User: How does a small protein grip a site made of exposed β-strands and loops, where backbone groups need hydrogen-bond partners and greasy side chains lie among charged ones? The target is an AMIN-like domain-containing protein from Streptomyces.

Target: MADAPRDASRKAGEGRGADVTELAALTEVRVGVHDTYDRVVLDFEGGAPAYTAEYVEALHQDGSGQVVPVEGEHRIMIVLDRARPEHPDREFDPGPRATTTSTVRGLELVSYFEGSTRFGIGVDTRRGDGRPGFRVTAGEDKLIVDIAHEAAGRTG

Starting minibinder: SLYDALNYISVRISFAMPADATEEDILAEMKKLGISEDALDKVEPMPDGRLLYTFTQKRPVKAV

Advisor: The starting design pairs its second strand with the target's backbone at Leu109 and Tyr112, and its tail with Val29 and Val31. Every structure and outcome here is computed, with no measurement behind it. Each design is compared with the incumbent, the best so far.

User: What does R12M do? The binder's Arg12, in the second strand, touches the target's Gln61, Val68 and Val110, forms a salt bridge with Glu108, and hydrogen-bonds to the backbone of Leu109 and Tyr112.

Advisor: Predicted affinity is far lower, and no reliable bound arrangement emerges. Methionine is long but cannot replace arginine's polar tip, which probably helps anchor the strand.

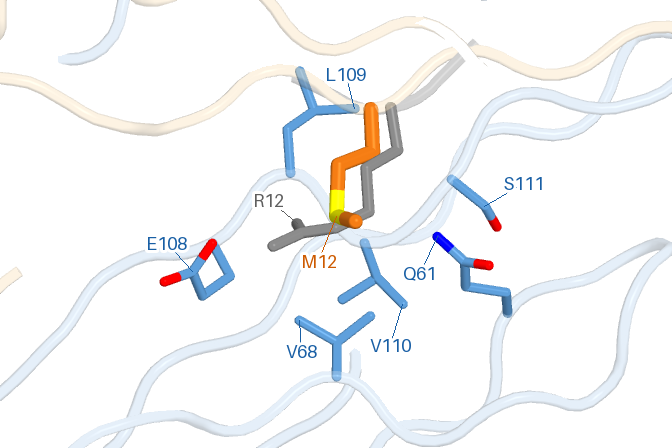
R12M near the target's Gln61, Val68, Glu108 and Val110, with the old side chain gray, the new one orange and target residues blue. In every panel, a dashed line is a polar contact in that particular model; only those that persist from model to model count as bonds in the text.

User: And V64P? The binder's last residue, Val64, lies against the target's Arg30, Val31, Gly32, Arg39 and Val41, with a backbone hydrogen bond to Val31.

Advisor: The modelled interface deteriorates sharply. Proline touches only Val31, and the binder's Lys42 loses its hydrogen bond to the target's Gln66. Proline has no amide hydrogen and restricts the backbone, so it likely spoils the tail's pairing.

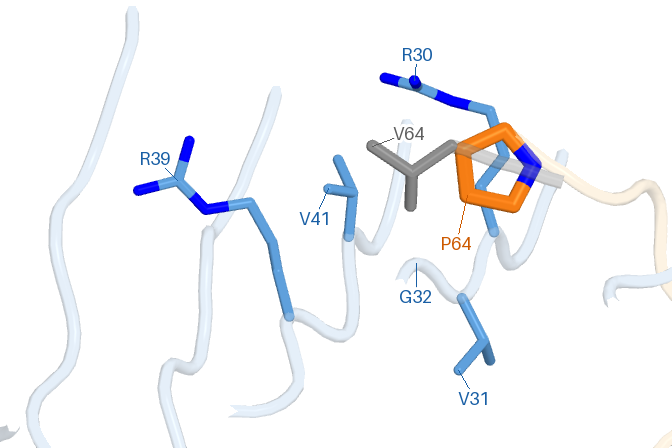
V64P with the target's Arg30, Val31, Gly32, Arg39 and Val41.

User: What about R12F, an aromatic ring where arginine meets the target's Gln61, Val68, Val110 and Glu108?

Advisor: It is predicted to impair binding. Phenylalanine keeps the strand pairing and the contacts with Gln61, Val68 and Val110, but the salt bridge and the extra hydrogen bond to Leu109 go. The binder's Val64 also leaves the target's Arg39. A flat ring seems to replace arginine's packing without its polar interactions.

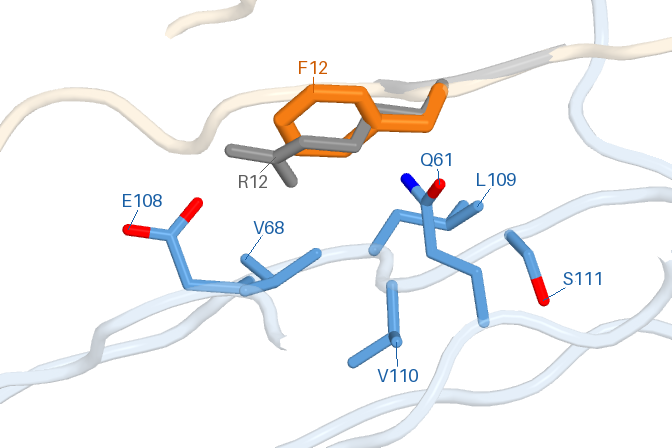
R12F with the target's Gln61, Val68, Glu108 and Val110.

User: How does R12L fare, putting a branched hydrocarbon in place of that same salt-bridging arginine?

Advisor: This mutation is predicted to be very harmful, and the binder's placement becomes uncertain. Despite the target's nearby valines, hydrophobicity alone appears insufficient.

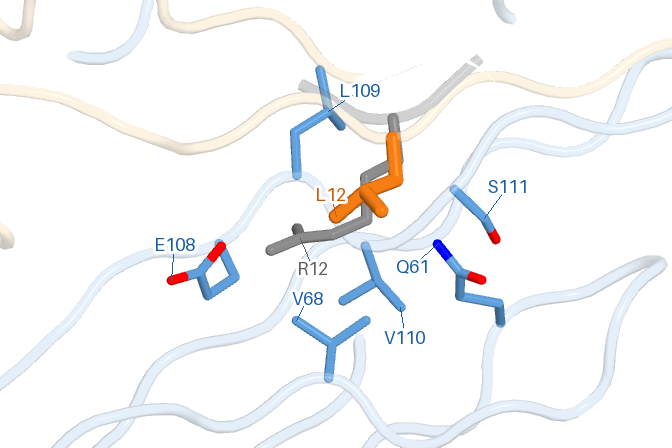
R12L with the target's Val68, Glu108, Leu109 and Val110.

User: What happens with F15W? The binder's Phe15, also in the second strand, only grazes the target's Phe113.

Advisor: Predicted affinity is much lower. Tryptophan makes no consistent target contact. The binder's Arg12 loses its backbone pairing with Leu109, Leu52 leaves Gly63, and Val64 leaves Arg39. Such scattered losses suggest that the larger ring disturbs the binder's own packing.

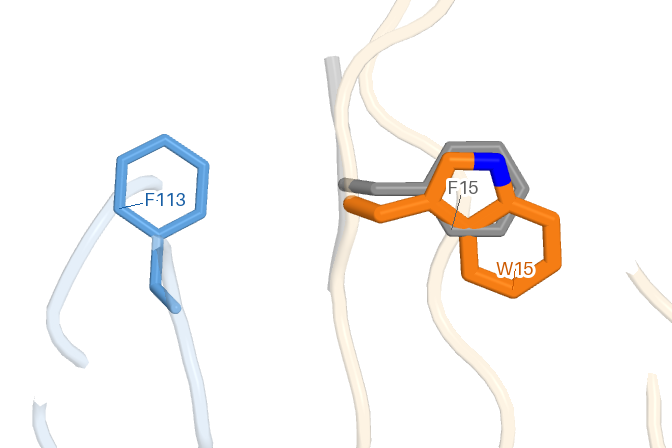
F15W with the target's Phe113.

User: And F15Y, adding a hydroxyl to the ring that brushes the target's Phe113?

Advisor: The modelled interface deteriorates, though less severely. Tyrosine just reaches the target's Tyr112, while the binder's Ala16 gains contact with Phe113 and Leu52 loses Gly63. Both substitutions may crowd a space sized for phenylalanine.

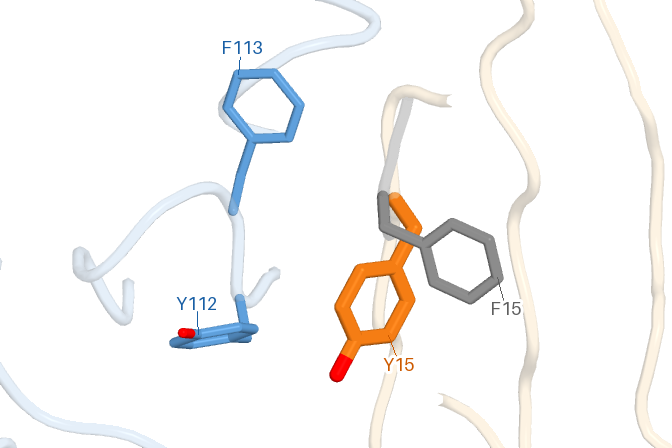
F15Y with the target's Tyr112 and Phe113.

User: What does R12Q give? It swaps the arginine paired with the target's Glu108 for a neutral hydrogen bonder.

Advisor: It is predicted to impair binding severely, leaving no dependable model of the complex. Glutamine is polar, but presumably lacks the necessary reach and charge.

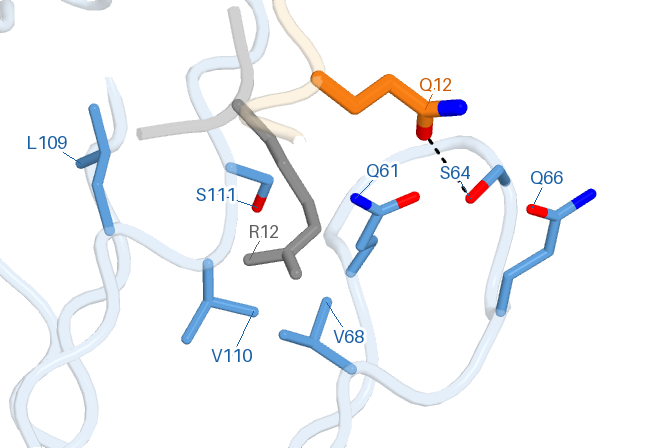
R12Q with the target's Gln61, Ser64, Gln66, Val68 and Val110.

User: And R12K, which keeps the positive charge that arginine offers to Glu108?

Advisor: Here too predicted affinity is far lower, and the docking is uncertain. Charge alone does not suffice. The site seems to favor arginine's flat guanidinium group, which can combine packing, ion pairing and hydrogen bonding. Phenylalanine shares the flatness, perhaps explaining why it suffers least.

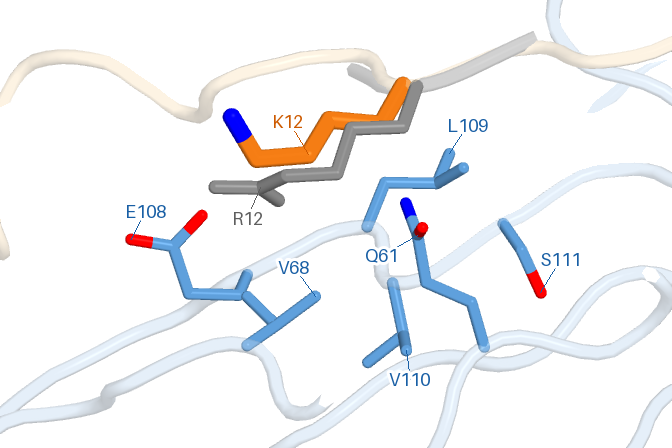
R12K with the target's Gln61, Val68, Glu108 and Val110.

User: What about V61E? The binder's Val61, in the tail, rests against the target's Val29, Arg30, Val31 and Leu107.

Advisor: The mutation is predicted to be strongly harmful, and no trustworthy binding mode remains. Although Arg30 is close, the other neighbors are hydrophobic, and burying a carboxylate among them is probably costly.

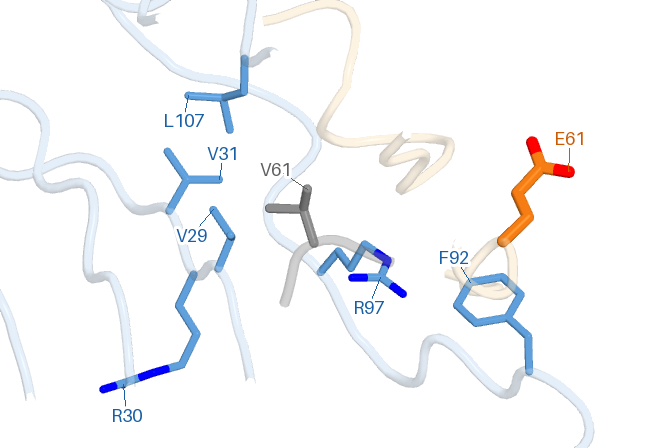
V61E laid onto the earlier design's pose, with the target's Val29, Arg30, Val31 and Leu107.

User: How does A5L do? The binder's Ala5, in the first strand, makes only glancing contact with the target's Arg105 and Leu107.

Advisor: The modelled interface improves, and this design becomes the incumbent. Leucine nestles against the target's Val31, Thr99 and Thr101, and its backbone hydrogen-bonds to Thr99. The larger side chain likely fills hydrophobic space that alanine cannot, helping this strand pair with the target.

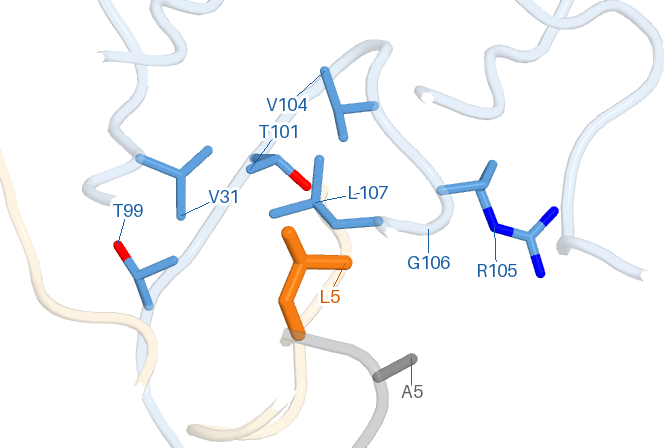
A5L, with the old binder laid onto the new pose, near the target's Val31, Thr99, Thr101 and Leu107.

User: With Leu5 in place, what does V11A do? The binder's Val11, in the second strand, touches the target's Pro85 and Leu109.

Advisor: It is predicted to improve binding, so the incumbent now carries A5L+V11A. Alanine keeps Leu109 and gives up Pro85. Meanwhile the binder's Asn7 gains a hydrogen bond to the backbone of Gly95, and Ile9 reaches Phe119. A smaller side chain may let the neighboring residues settle closer.

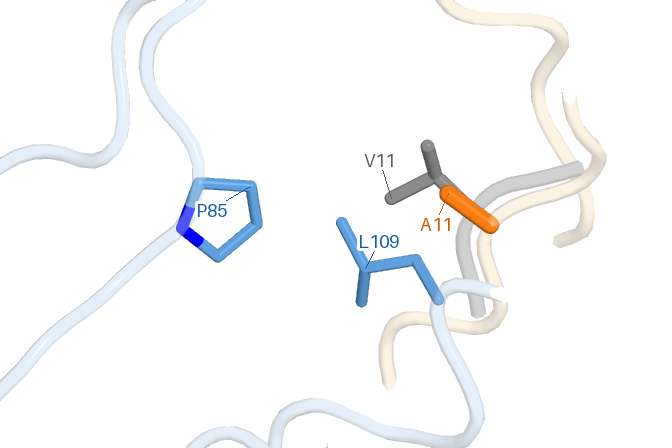
V11A with the target's Pro85 and Leu109.

User: And L6Y? The binder's Leu6 sits in a loop and skims the target's Arg97.

Advisor: Predicted affinity is about the same, and the incumbent stays. Tyrosine also only skims Arg97, while the binder's Leu5 loses contact with Leu107. This side chain probably contributes little to the interface.

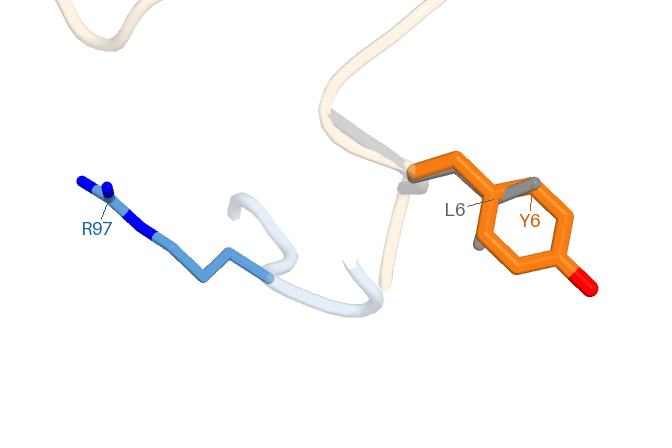
L6Y with the target's Arg97.

User: What about D38K? The binder's Asp38 is a loop residue with no persistent target contact.

Advisor: The charge reversal is predicted to be harmless, but brings no gain and is not kept. Lysine finds no steady partner either, so the position is probably too remote to matter.

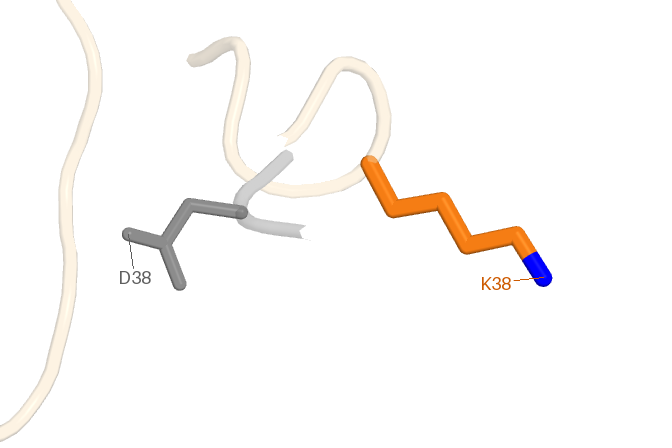
D38K, with the old binder laid onto the new pose and no target residue close enough to be drawn.

User: How does R59M fare? The binder's Arg59, in the fourth strand, lies against the target's Pro85 and Pro88 and hydrogen-bonds to the backbone of Glu86.

Advisor: The modelled interface is about as good as before, so the incumbent stands. Methionine instead meets the target's Leu26, Thr27, Glu28 and Val29, and the binder's Gly34 loses its hydrogen bond to His87. The new packing may offset what is lost.

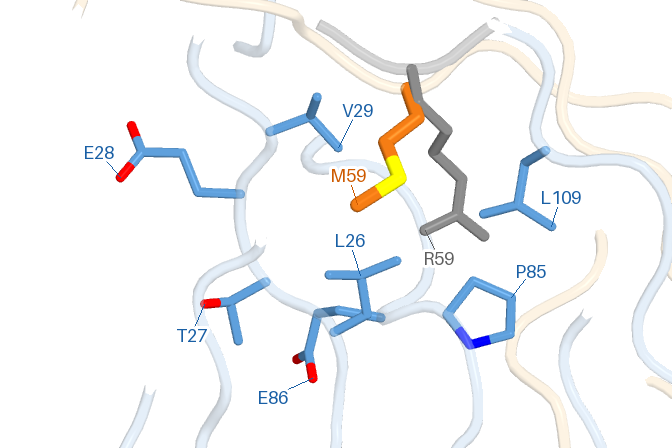
R59M with the target's Leu26, Thr27, Glu28, Val29, Pro85 and Glu86.

User: And V64A? In the incumbent, Val64 touches the target's Arg30, Val31, Gly32 and Arg39, and pairs with the backbone of Val31.

Advisor: Predicted affinity hardly moves, and valine stays. Alanine loses Gly32 and Arg39 but retains Arg30, Val31 and the backbone hydrogen bond. Set beside proline, this suggests that the backbone matters more here than side-chain size.

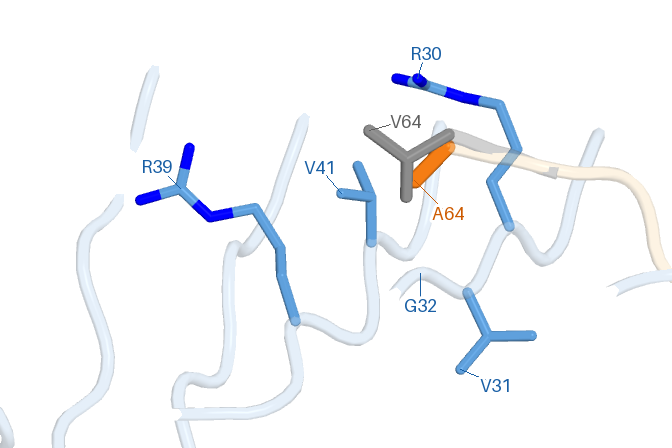
V64A with the target's Arg30, Val31, Gly32 and Arg39.

User: What does K42L do? The binder's Lys42, in the third strand, hydrogen-bonds to the target's Gln66.

Advisor: It is predicted to be neutral and is not adopted. Leucine has no lasting target contact, the binder's Tyr8 leaves Pro94, and Gly34 loses its bond to His87. The lysine's hydrogen bond looks dispensable, perhaps because the binder's Glu44 also engages Gln66.

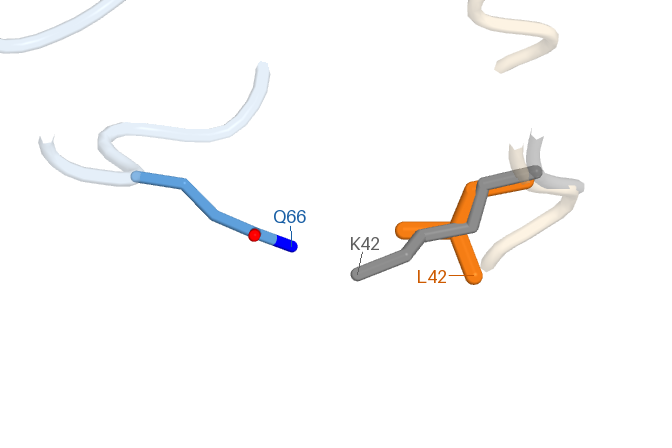
K42L with the target's Gln66.

User: Which design is best overall?

Advisor: A5L+V11A, whose interface is confidently modelled and whose predicted affinity is far higher than the starting design's.

Final sequence: SLYDLLNYISARISFAMPADATEEDILAEMKKLGISEDALDKVEPMPDGRLLYTFTQKRPVKAV

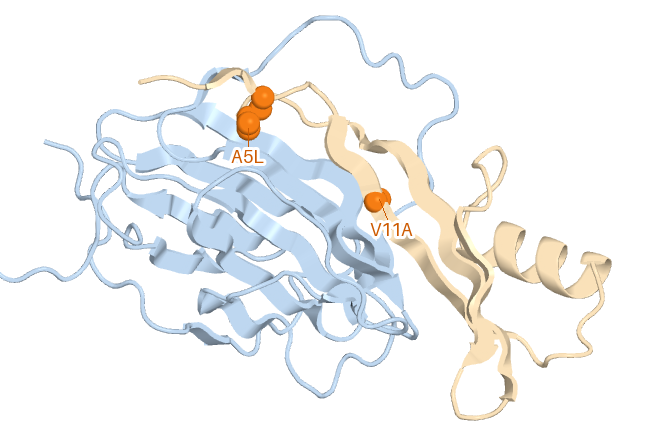
The final complex, with the target pale blue, the binder pale orange, and the side chains changed by A5L+V11A as orange spheres.

User: So what does this target want from a binder?

Advisor: The predictions favor backbone pairing with the target's Leu109 and Tyr112, Val29 and Val31, and Thr99 and Thr101. On the binder, they favor arginine at 12 beside the target's Glu108, leucine at 5 against Val31 and Leu107, a small residue at 11, and phenylalanine at 15. Position 61 appears to need a hydrophobic side chain such as valine, and 64 an intact backbone hydrogen bond, with either valine or alanine.

Positions 6, 38, 42 and 59 tolerate the substitutions tried. The predictions argue against replacing Arg12, even with lysine, and against a larger ring at 15, a negative charge at 61 or proline at 64.